Mutating an antibody Fv against FliT

The target is the flagellar protein FliT from Pseudomonadota: MNQIFANLNKLENQMQAAFSNQSWDEVEGVDDSINQYCRELMSLVDRGQVDEADAKQAMDNVMALYRSLIELLKSRKDQAGSQLKRLQSEKEAIRQYSRSTFCK

The starting Fv, with its heavy chain (HC) and light chain (LC) each numbered sequentially, is: VH: EVQLQQSGTVLARPGTSVKMSCKASGYTFTNFAMHWVKQRPGQGLEWIGSIDPGDGETNYKQKFKGKAKLTAVTSASTAYMEVNSLTNEDSAVYYCTRQVGQNIPGYWGQGTLVTVSA VL: DIQMTQTTSSLSASLGDRVTIGCRASQDIIIFLNWYQQKPDGAVRLLIYYADILQSGVPSRFSGSGSGTHFSLTISNLEQEDIGTYFCHQSFSLPTTFGSGTKLEIK

Computed backbone of the complex, before any changes:
Amino acid sequence: MNQIFANLNKLENQMQAAFSNQSWDEVEGVDDSINQYCRELMSLVDRGQVDEADAKQAMDNVMALYRSLIELLKSRKDQAGSQLKRLQSEKEAIRQYSRSTFCK
Amino acid sequence: EVQLQQSGTVLARPGTSVKMSCKASGYTFTNFAMHWVKQRPGQGLEWIGSIDPGDGETNYKQKFKGKAKLTAVTSASTAYMEVNSLTNEDSAVYYCTRQVGQNIPGYWGQGTLVTVSA
Amino acid sequence: DIQMTQTTSSLSASLGDRVTIGCRASQDIIIFLNWYQQKPDGAVRLLIYYADILQSGVPSRFSGSGSGTHFSLTISNLEQEDIGTYFCHQSFSLPTTFGSGTKLEIK
Repeated sequence: MNQIFANLNKLENQMQAAFSNQSWDEVEGVDDSINQYCRELMSLVDRGQVDEADAKQAMDNVMALYRSLIELLKSRKDQAGSQLKRLQSEKEAIRQYSRSTFCK
Repeated sequence: EVQLQQSGTVLARPGTSVKMSCKASGYTFTNFAMHWVKQRPGQGLEWIGSIDPGDGETNYKQKFKGKAKLTAVTSASTAYMEVNSLTNEDSAVYYCTRQVGQNIPGYWGQGTLVTVSA
Repeated sequence: DIQMTQTTSSLSASLGDRVTIGCRASQDIIIFLNWYQQKPDGAVRLLIYYADILQSGVPSRFSGSGSGTHFSLTISNLEQEDIGTYFCHQSFSLPTTFGSGTKLEIK
């Protein structure tokens, strides 16, 4: 539980590696895990159990990583269309939470 | 605000070891990985490795494996780097830096100067 | 390992000028490109990450662009405090690597 940030760091490294190797099944599994930890992090923020500036930075990291991956998928011939749509949707969900929670 | 305070200048003899510190404040120490970067006089920046204080996991550039050892003491919000078997090639400024994104140094300490001479 | 190349080792410009510093990666790094400033006293700070995102606290006269293998940092309306050495950096794969730097002097 208190290792959410360390777990996110590992998963983000795994996502970058999976993208480099074009291991699309691995991308989907890692994406599911990142999304789960982001929801858990949001819950901790809502309960006041984590530093908000740290949580915002962690969520900004996920959004920036996903922007990078979305850019790659857009520039490639598209076997990855469903992955692109999924990543865009998840990035947008994090952005909406961040705007409503941190930008007041 | 995030601040990294590094230990002072070291004058060392060849063949010895040095352990330098990086005390972090302004954030929860276990939430972000700490990186270490070497800069020889008049030269560019070279990544040494990183430690995630949340679980103790380390990554090293291959040439620094066995040469540098990264540790962290969470109760003191302090990261450490030990460089062993010092030679003239180890004379450098060493920076600690907290990442802001995956493997992206963001906040930097002031640097620790290590000078190795006979 | 990914090599980062900054072919211009030093650059001289006047106050108020627009300066562009280039960087090339030895392979496609998408947008995993970051820019750092090192002041003459040795202080280092992050300016730009993910090619074009401005770090908090960095003046808006700094901007980044590029993707793939070619990237640039632009400093508009050059100020005296911009003296220093500018490094590009890739965070695409480990070991992360820095360019050799471009020293900026103001005349």

All the structures and outcomes described here are computed predictions, and none is an experimental measurement.

We begin with the starting Fv as our reference and make the mutation HC N31->L in CDR-H1. Predicted binding is greatly reduced. The asparagine rests against target F5 and D54 and hydrogen-bonds to D54, whereas with leucine the Fv has no reliable placement. Leucine is similar in size but cannot form that bond, which probably matters here.

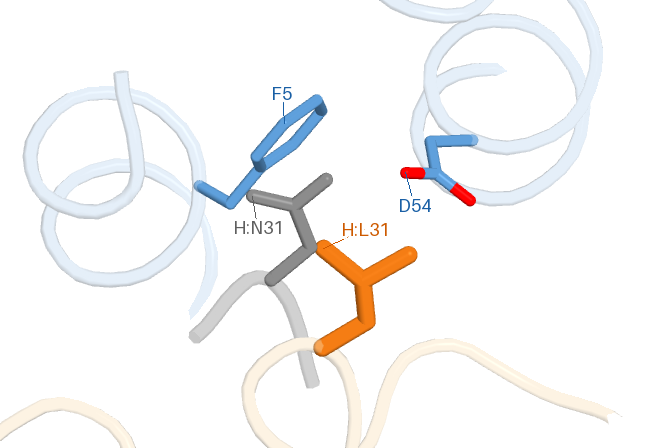
HC N31->L beside target F5 and D54, with the old side chain gray, the new one orange and target residues blue. Throughout, dashed lines are the polar contacts of just the one model drawn; a bond that most other predictions lack is treated as absent in the text.

The next design combines HC F32->K in CDR-H1, HC V100->T in CDR-H3 and LC D52->Y in CDR-L2. Predicted affinity is far lower. In the reference, HC F32 lies against target D54 and Q57, the HC V100 backbone bonds to target Q57 and N61, and LC D52 forms a salt bridge with target R67. The mutant's position is too uncertain to tell which change is responsible.

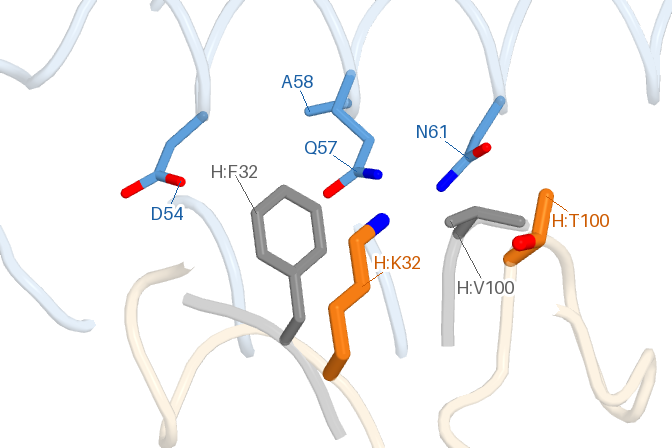
HC F32->K and HC V100->T with target D54, Q57, A58 and N61.

Now we try HC F32->P alone. It is predicted to impair binding severely, and no dependable complex emerges. Proline removes the broad ring that covers target D54 and Q57 and also constrains the loop's backbone. Either effect could explain the result.

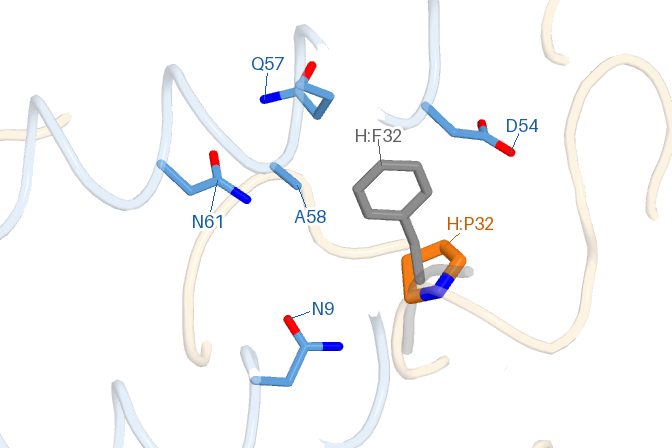
HC F32->P among target N9, D54, Q57, A58 and N61.

With HC N31->K, predicted binding is sharply reduced. You might expect lysine to pair with the acidic target D54, but the Fv finds no convincing position. Taken with the leucine result, this suggests that the site favors asparagine's short, polar amide.

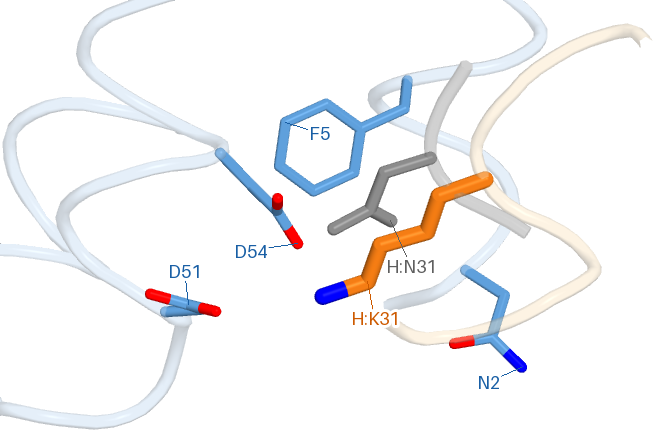
HC N31->K near target N2, F5, D51 and D54.

We turn to HC V100->L and HC Q102->K in CDR-H3, together with LC I31->V in CDR-L1. Predicted binding is improved. HC L100 keeps the backbone bond to target N61 and trades the one to Q57 for packing. HC K102 gives up glutamine's hydrogen bonds to target N9 and N13 and lies along E12, N13 and Q16, where the acidic E12 may suit its charge. LC V31 still meets target S68.

Elsewhere, LC I30 gains contact with target S20 and LC Y49 with target A64, while HC G54 loses its bond to target Q3. We cannot credit any one mutation, and all three go into the new reference.

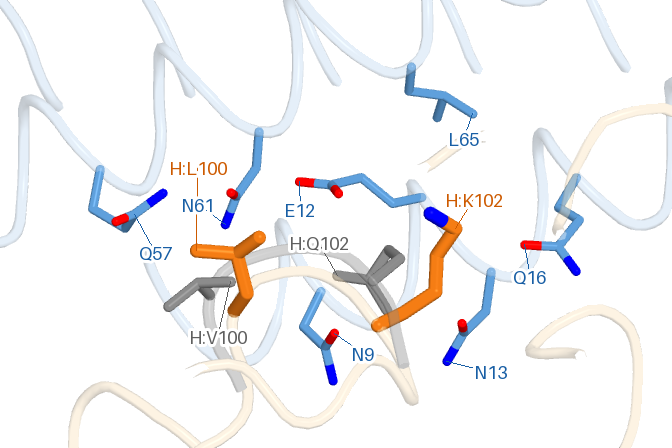
HC Q102->K and HC V100->L with target N9, E12, N13, Q16, Q57, N61 and L65.

Consider HC L100->V with LC I30->L in CDR-L1 and LC I53->N in CDR-L2. Predicted affinity is lower. The Fv sits differently, although HC V100 keeps leucine's contacts. LC residue 30 moves from target S20 and L72 to S68, and LC residue 53 leaves target A64 and only grazes D60. Losing that nonpolar contact may be costly, but this design does not isolate it.

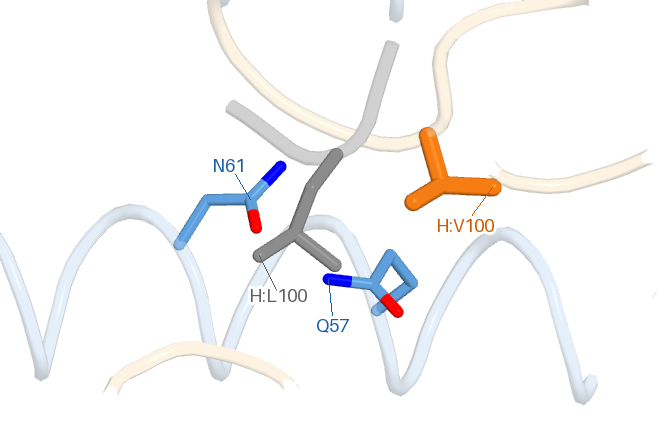
HC L100->V beside target Q57 and N61.

Next come HC T28->Y in CDR-H1, HC L100->H and LC D28->M in CDR-L1. Together they are predicted to impair binding heavily. The mutations remove the threonine that hydrogen-bonds to target D54, the leucine against target Q57 and the aspartate paired with target R76. With no trustworthy arrangement to inspect, we cannot rank these losses.

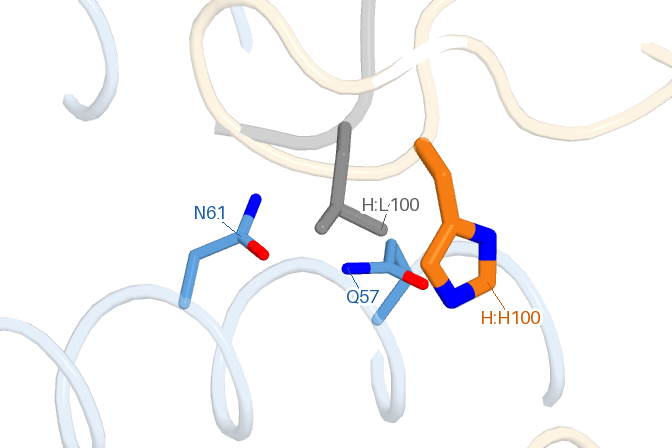
HC L100->H with target Q57 and N61.

What about LC I30->L by itself? Predicted affinity is higher. Isoleucine touches target S20 and L72, while leucine touches F19 and L72. Moving the branch one carbon outward apparently lets the side chain reach an aromatic partner, a better hydrophobic match than serine. We carry this mutation into the reference, even though it was part of a combination that fared worse.

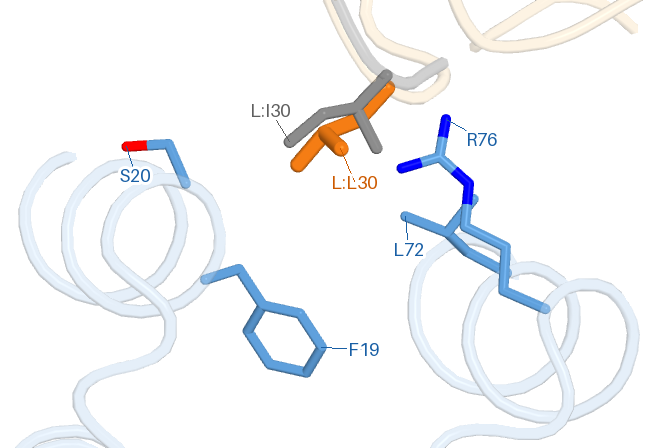
LC I30->L among target F19, S20, L72 and R76.

We then make HC L100->V alone, and predicted binding is essentially unchanged. The Fv adopts a different orientation, yet valine, like leucine, rests against target Q57 and bonds to N61 through its backbone. Either aliphatic residue seems adequate, and the reference keeps leucine.

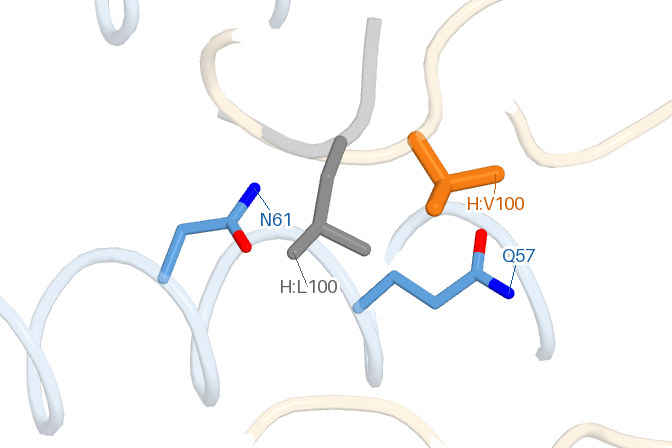
HC L100->V next to target Q57 and N61.

For LC L30->R, predicted affinity is much lower. The leucine's contacts with target F19 and L72 give way to an unresolved complex. A long, charged side chain probably suits this hydrophobic patch poorly, especially with target R76 nearby.

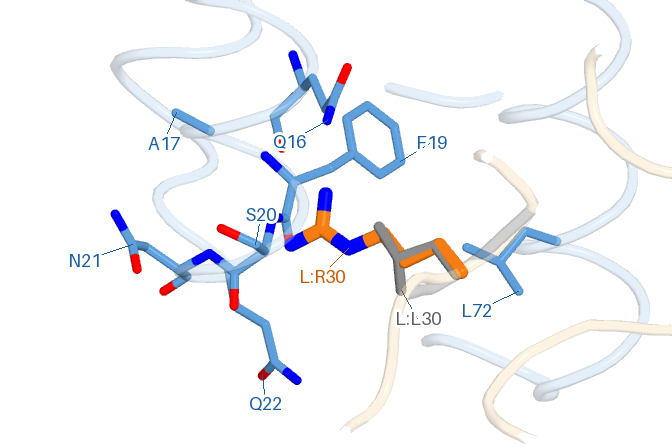
LC L30->R, overlaid on the earlier design's pose, with target Q16, F19, S20 and L72 among the residues drawn.

Another design joins HC N31->K, HC K102->R and LC Y50->S in CDR-L2. Predicted binding is strongly reduced. HC R102 looks well connected, with a salt bridge to target E12 and hydrogen bonds to N9, N13 and Q16. But HC K31 retains only target F5, and the small LC S50 hardly reaches a helix whose A64, L65 and S68 the tyrosine covered.

The Fv shifts, HC T28 loses target D54 and HC F32 loses target Q57. New contacts, including a salt bridge from HC R98 to target D54, evidently do not compensate.

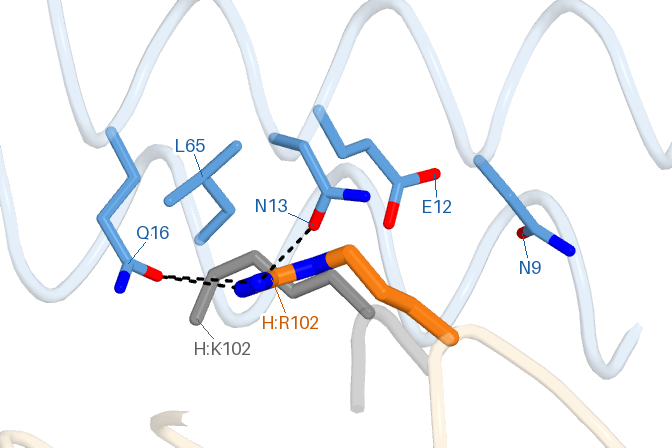
HC K102->R with target N9, E12, N13, Q16 and L65.

The single mutation LC D28->Y is predicted to impair binding markedly. Aspartate forms a salt bridge with target R76, while tyrosine makes no lasting contact with the target. The negative charge appears to be what this position contributes.

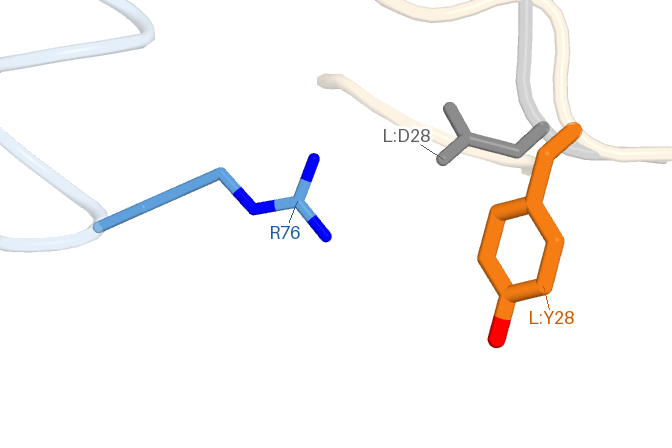
LC D28->Y beside target R76.

Now take HC N31->D, HC K102->F and LC S93->V in CDR-L3. Predicted affinity is far lower. HC D31 keeps target F5 but loses D54, plausibly because the acids repel. HC F102 lies against target E12 and L65 and bonds to N9 through its backbone, but lysine's bond to Q16 is gone. LC residue 93 loses its faint contact with target Q16.

Again HC R98 picks up target D54, while HC T28 and F32 let go of target D54 and Q57, respectively. The disturbance of CDR-H1 is suggestive, though the cause is not isolated.

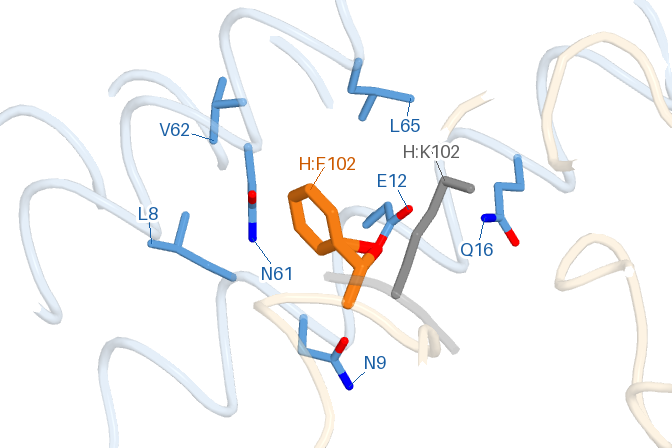
HC K102->F with neighbors including target N9, E12, Q16 and L65.

Combining HC T28->D, LC L30->F and LC Y50->K leaves predicted binding greatly reduced. The Fv cannot be placed with any assurance, so we can only reason from the old contacts. An acid replaces a hydrogen-bond partner of target D54, a bulky ring replaces the leucine at target F19 and L72, and a charge replaces the ring over target A64 and L65. Any of these could contribute.

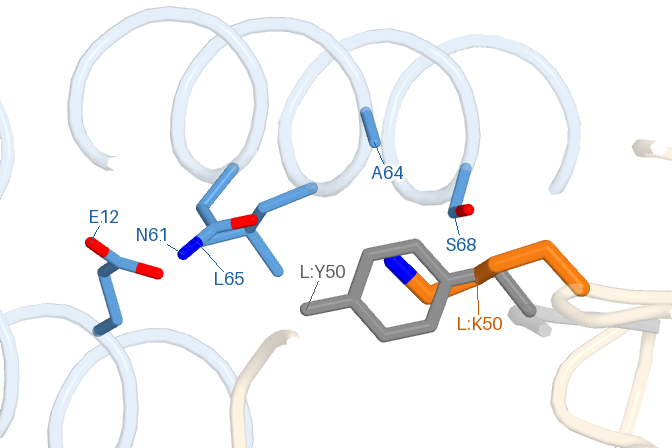
LC Y50->K with target E12, N61, A64, L65 and S68.

On its own, LC Y50->Q is predicted to impair binding substantially. Glutamine hydrogen-bonds to target N61 and still touches A64, but loses L65 and S68. The Fv shifts, and HC T28 and N31 lose their bonds to target D54, despite new salt bridges from HC D52 to target K10 and HC R98 to target D54. Tyrosine's broad ring may help position the whole Fv.

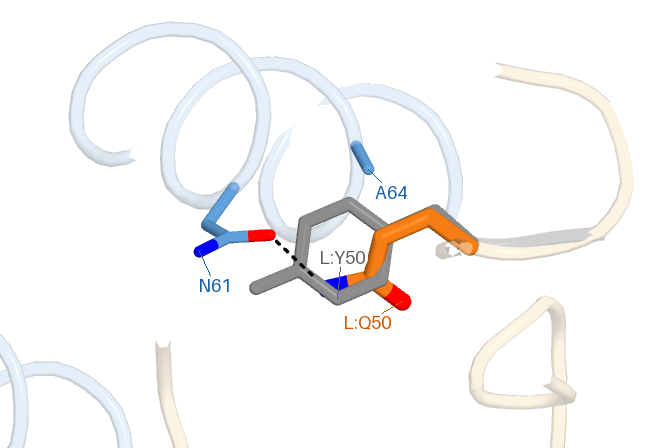
LC Y50->Q with target N61 and A64, the old binder overlaid on the new pose.

With HC K102->R, LC V31->I and LC S93->V, predicted binding is about the same. In an altered orientation, HC R102 bonds to target N13 in place of lysine's contacts with E12 and Q16. LC residue 31 moves from target S68 to A64 and R67, and LC V93 has no persistent partner. These mutations seem tolerable as a set, and the reference stays.

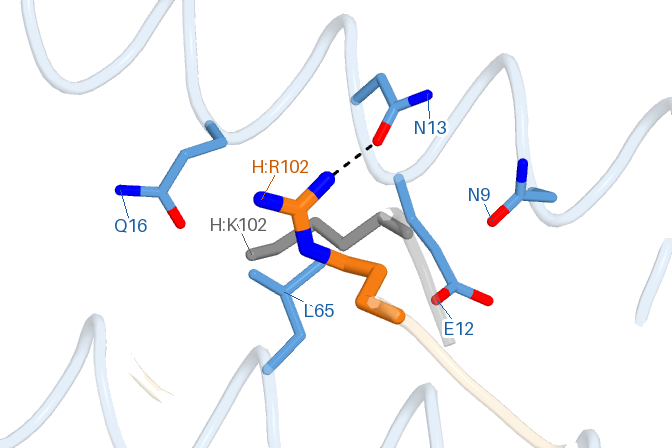
HC K102->R alongside target N9, E12, N13, Q16 and L65.

Then we make LC D52->S, and predicted binding is improved. A salt bridge with target R67 is exchanged for a hydrogen bond to target E71. Aspartate may have been both attracted by R67 and repelled by E71, a conflict that neutral serine avoids. HC D52 also gains contact with target M1, and both LC Y50 and the HC K102 backbone bond to target E12. This becomes the reference.

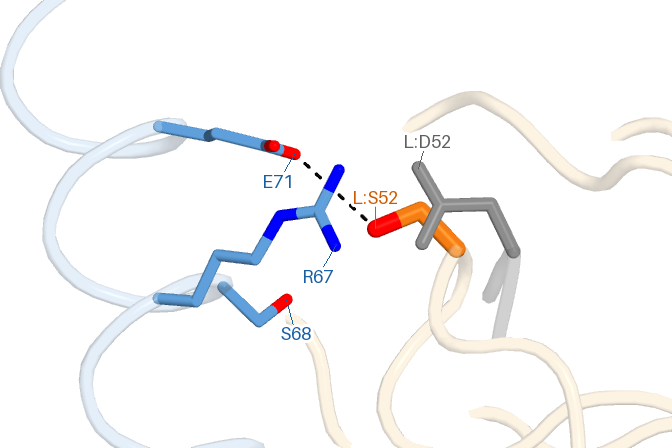
LC D52->S with target R67, S68 and E71.

The best design overall therefore carries HC V100->L, HC Q102->K, LC I30->L, LC I31->V and LC D52->S. Its predicted affinity is far higher than the starting Fv's, and its interface is modelled with confidence. Its sequence is: VH: EVQLQQSGTVLARPGTSVKMSCKASGYTFTNFAMHWVKQRPGQGLEWIGSIDPGDGETNYKQKFKGKAKLTAVTSASTAYMEVNSLTNEDSAVYYCTRQLGKNIPGYWGQGTLVTVSA VL: DIQMTQTTSSLSASLGDRVTIGCRASQDILVFLNWYQQKPDGAVRLLIYYASILQSGVPSRFSGSGSGTHFSLTISNLEQEDIGTYFCHQSFSLPTTFGSGTKLEIK

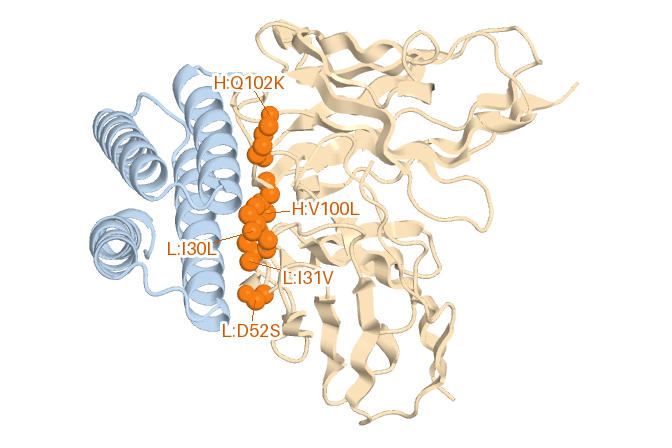
The final complex, with the target pale blue, the binder pale orange and side chains that differ from the start as orange spheres.

So what does FliT want from a binder? Around target F5, D54 and Q57, the predictions favor short, neutral hydrogen-bonding side chains at HC T28 and N31, with the ring of HC F32 beside them. They accept leucine or valine at HC 100, against target Q57 and N61. Lysine serves at HC 102, near target E12 and N13, although its contribution is never isolated.

On the light chain, the predictions favor leucine at LC 30 for target F19 and L72, an acid at LC 28 for target R76, tyrosine at LC 50 across target N61, A64 and L65, and a small hydroxyl side chain at LC 52 for target E71. They argue against leucine or lysine at HC 31, proline at HC 32, arginine at LC 30, and giving up the LC 28 charge or the LC 50 ring. They also warn against chasing salt bridges, since designs that gain them while losing the CDR-H1 bonds to target D54 have much lower predicted affinity.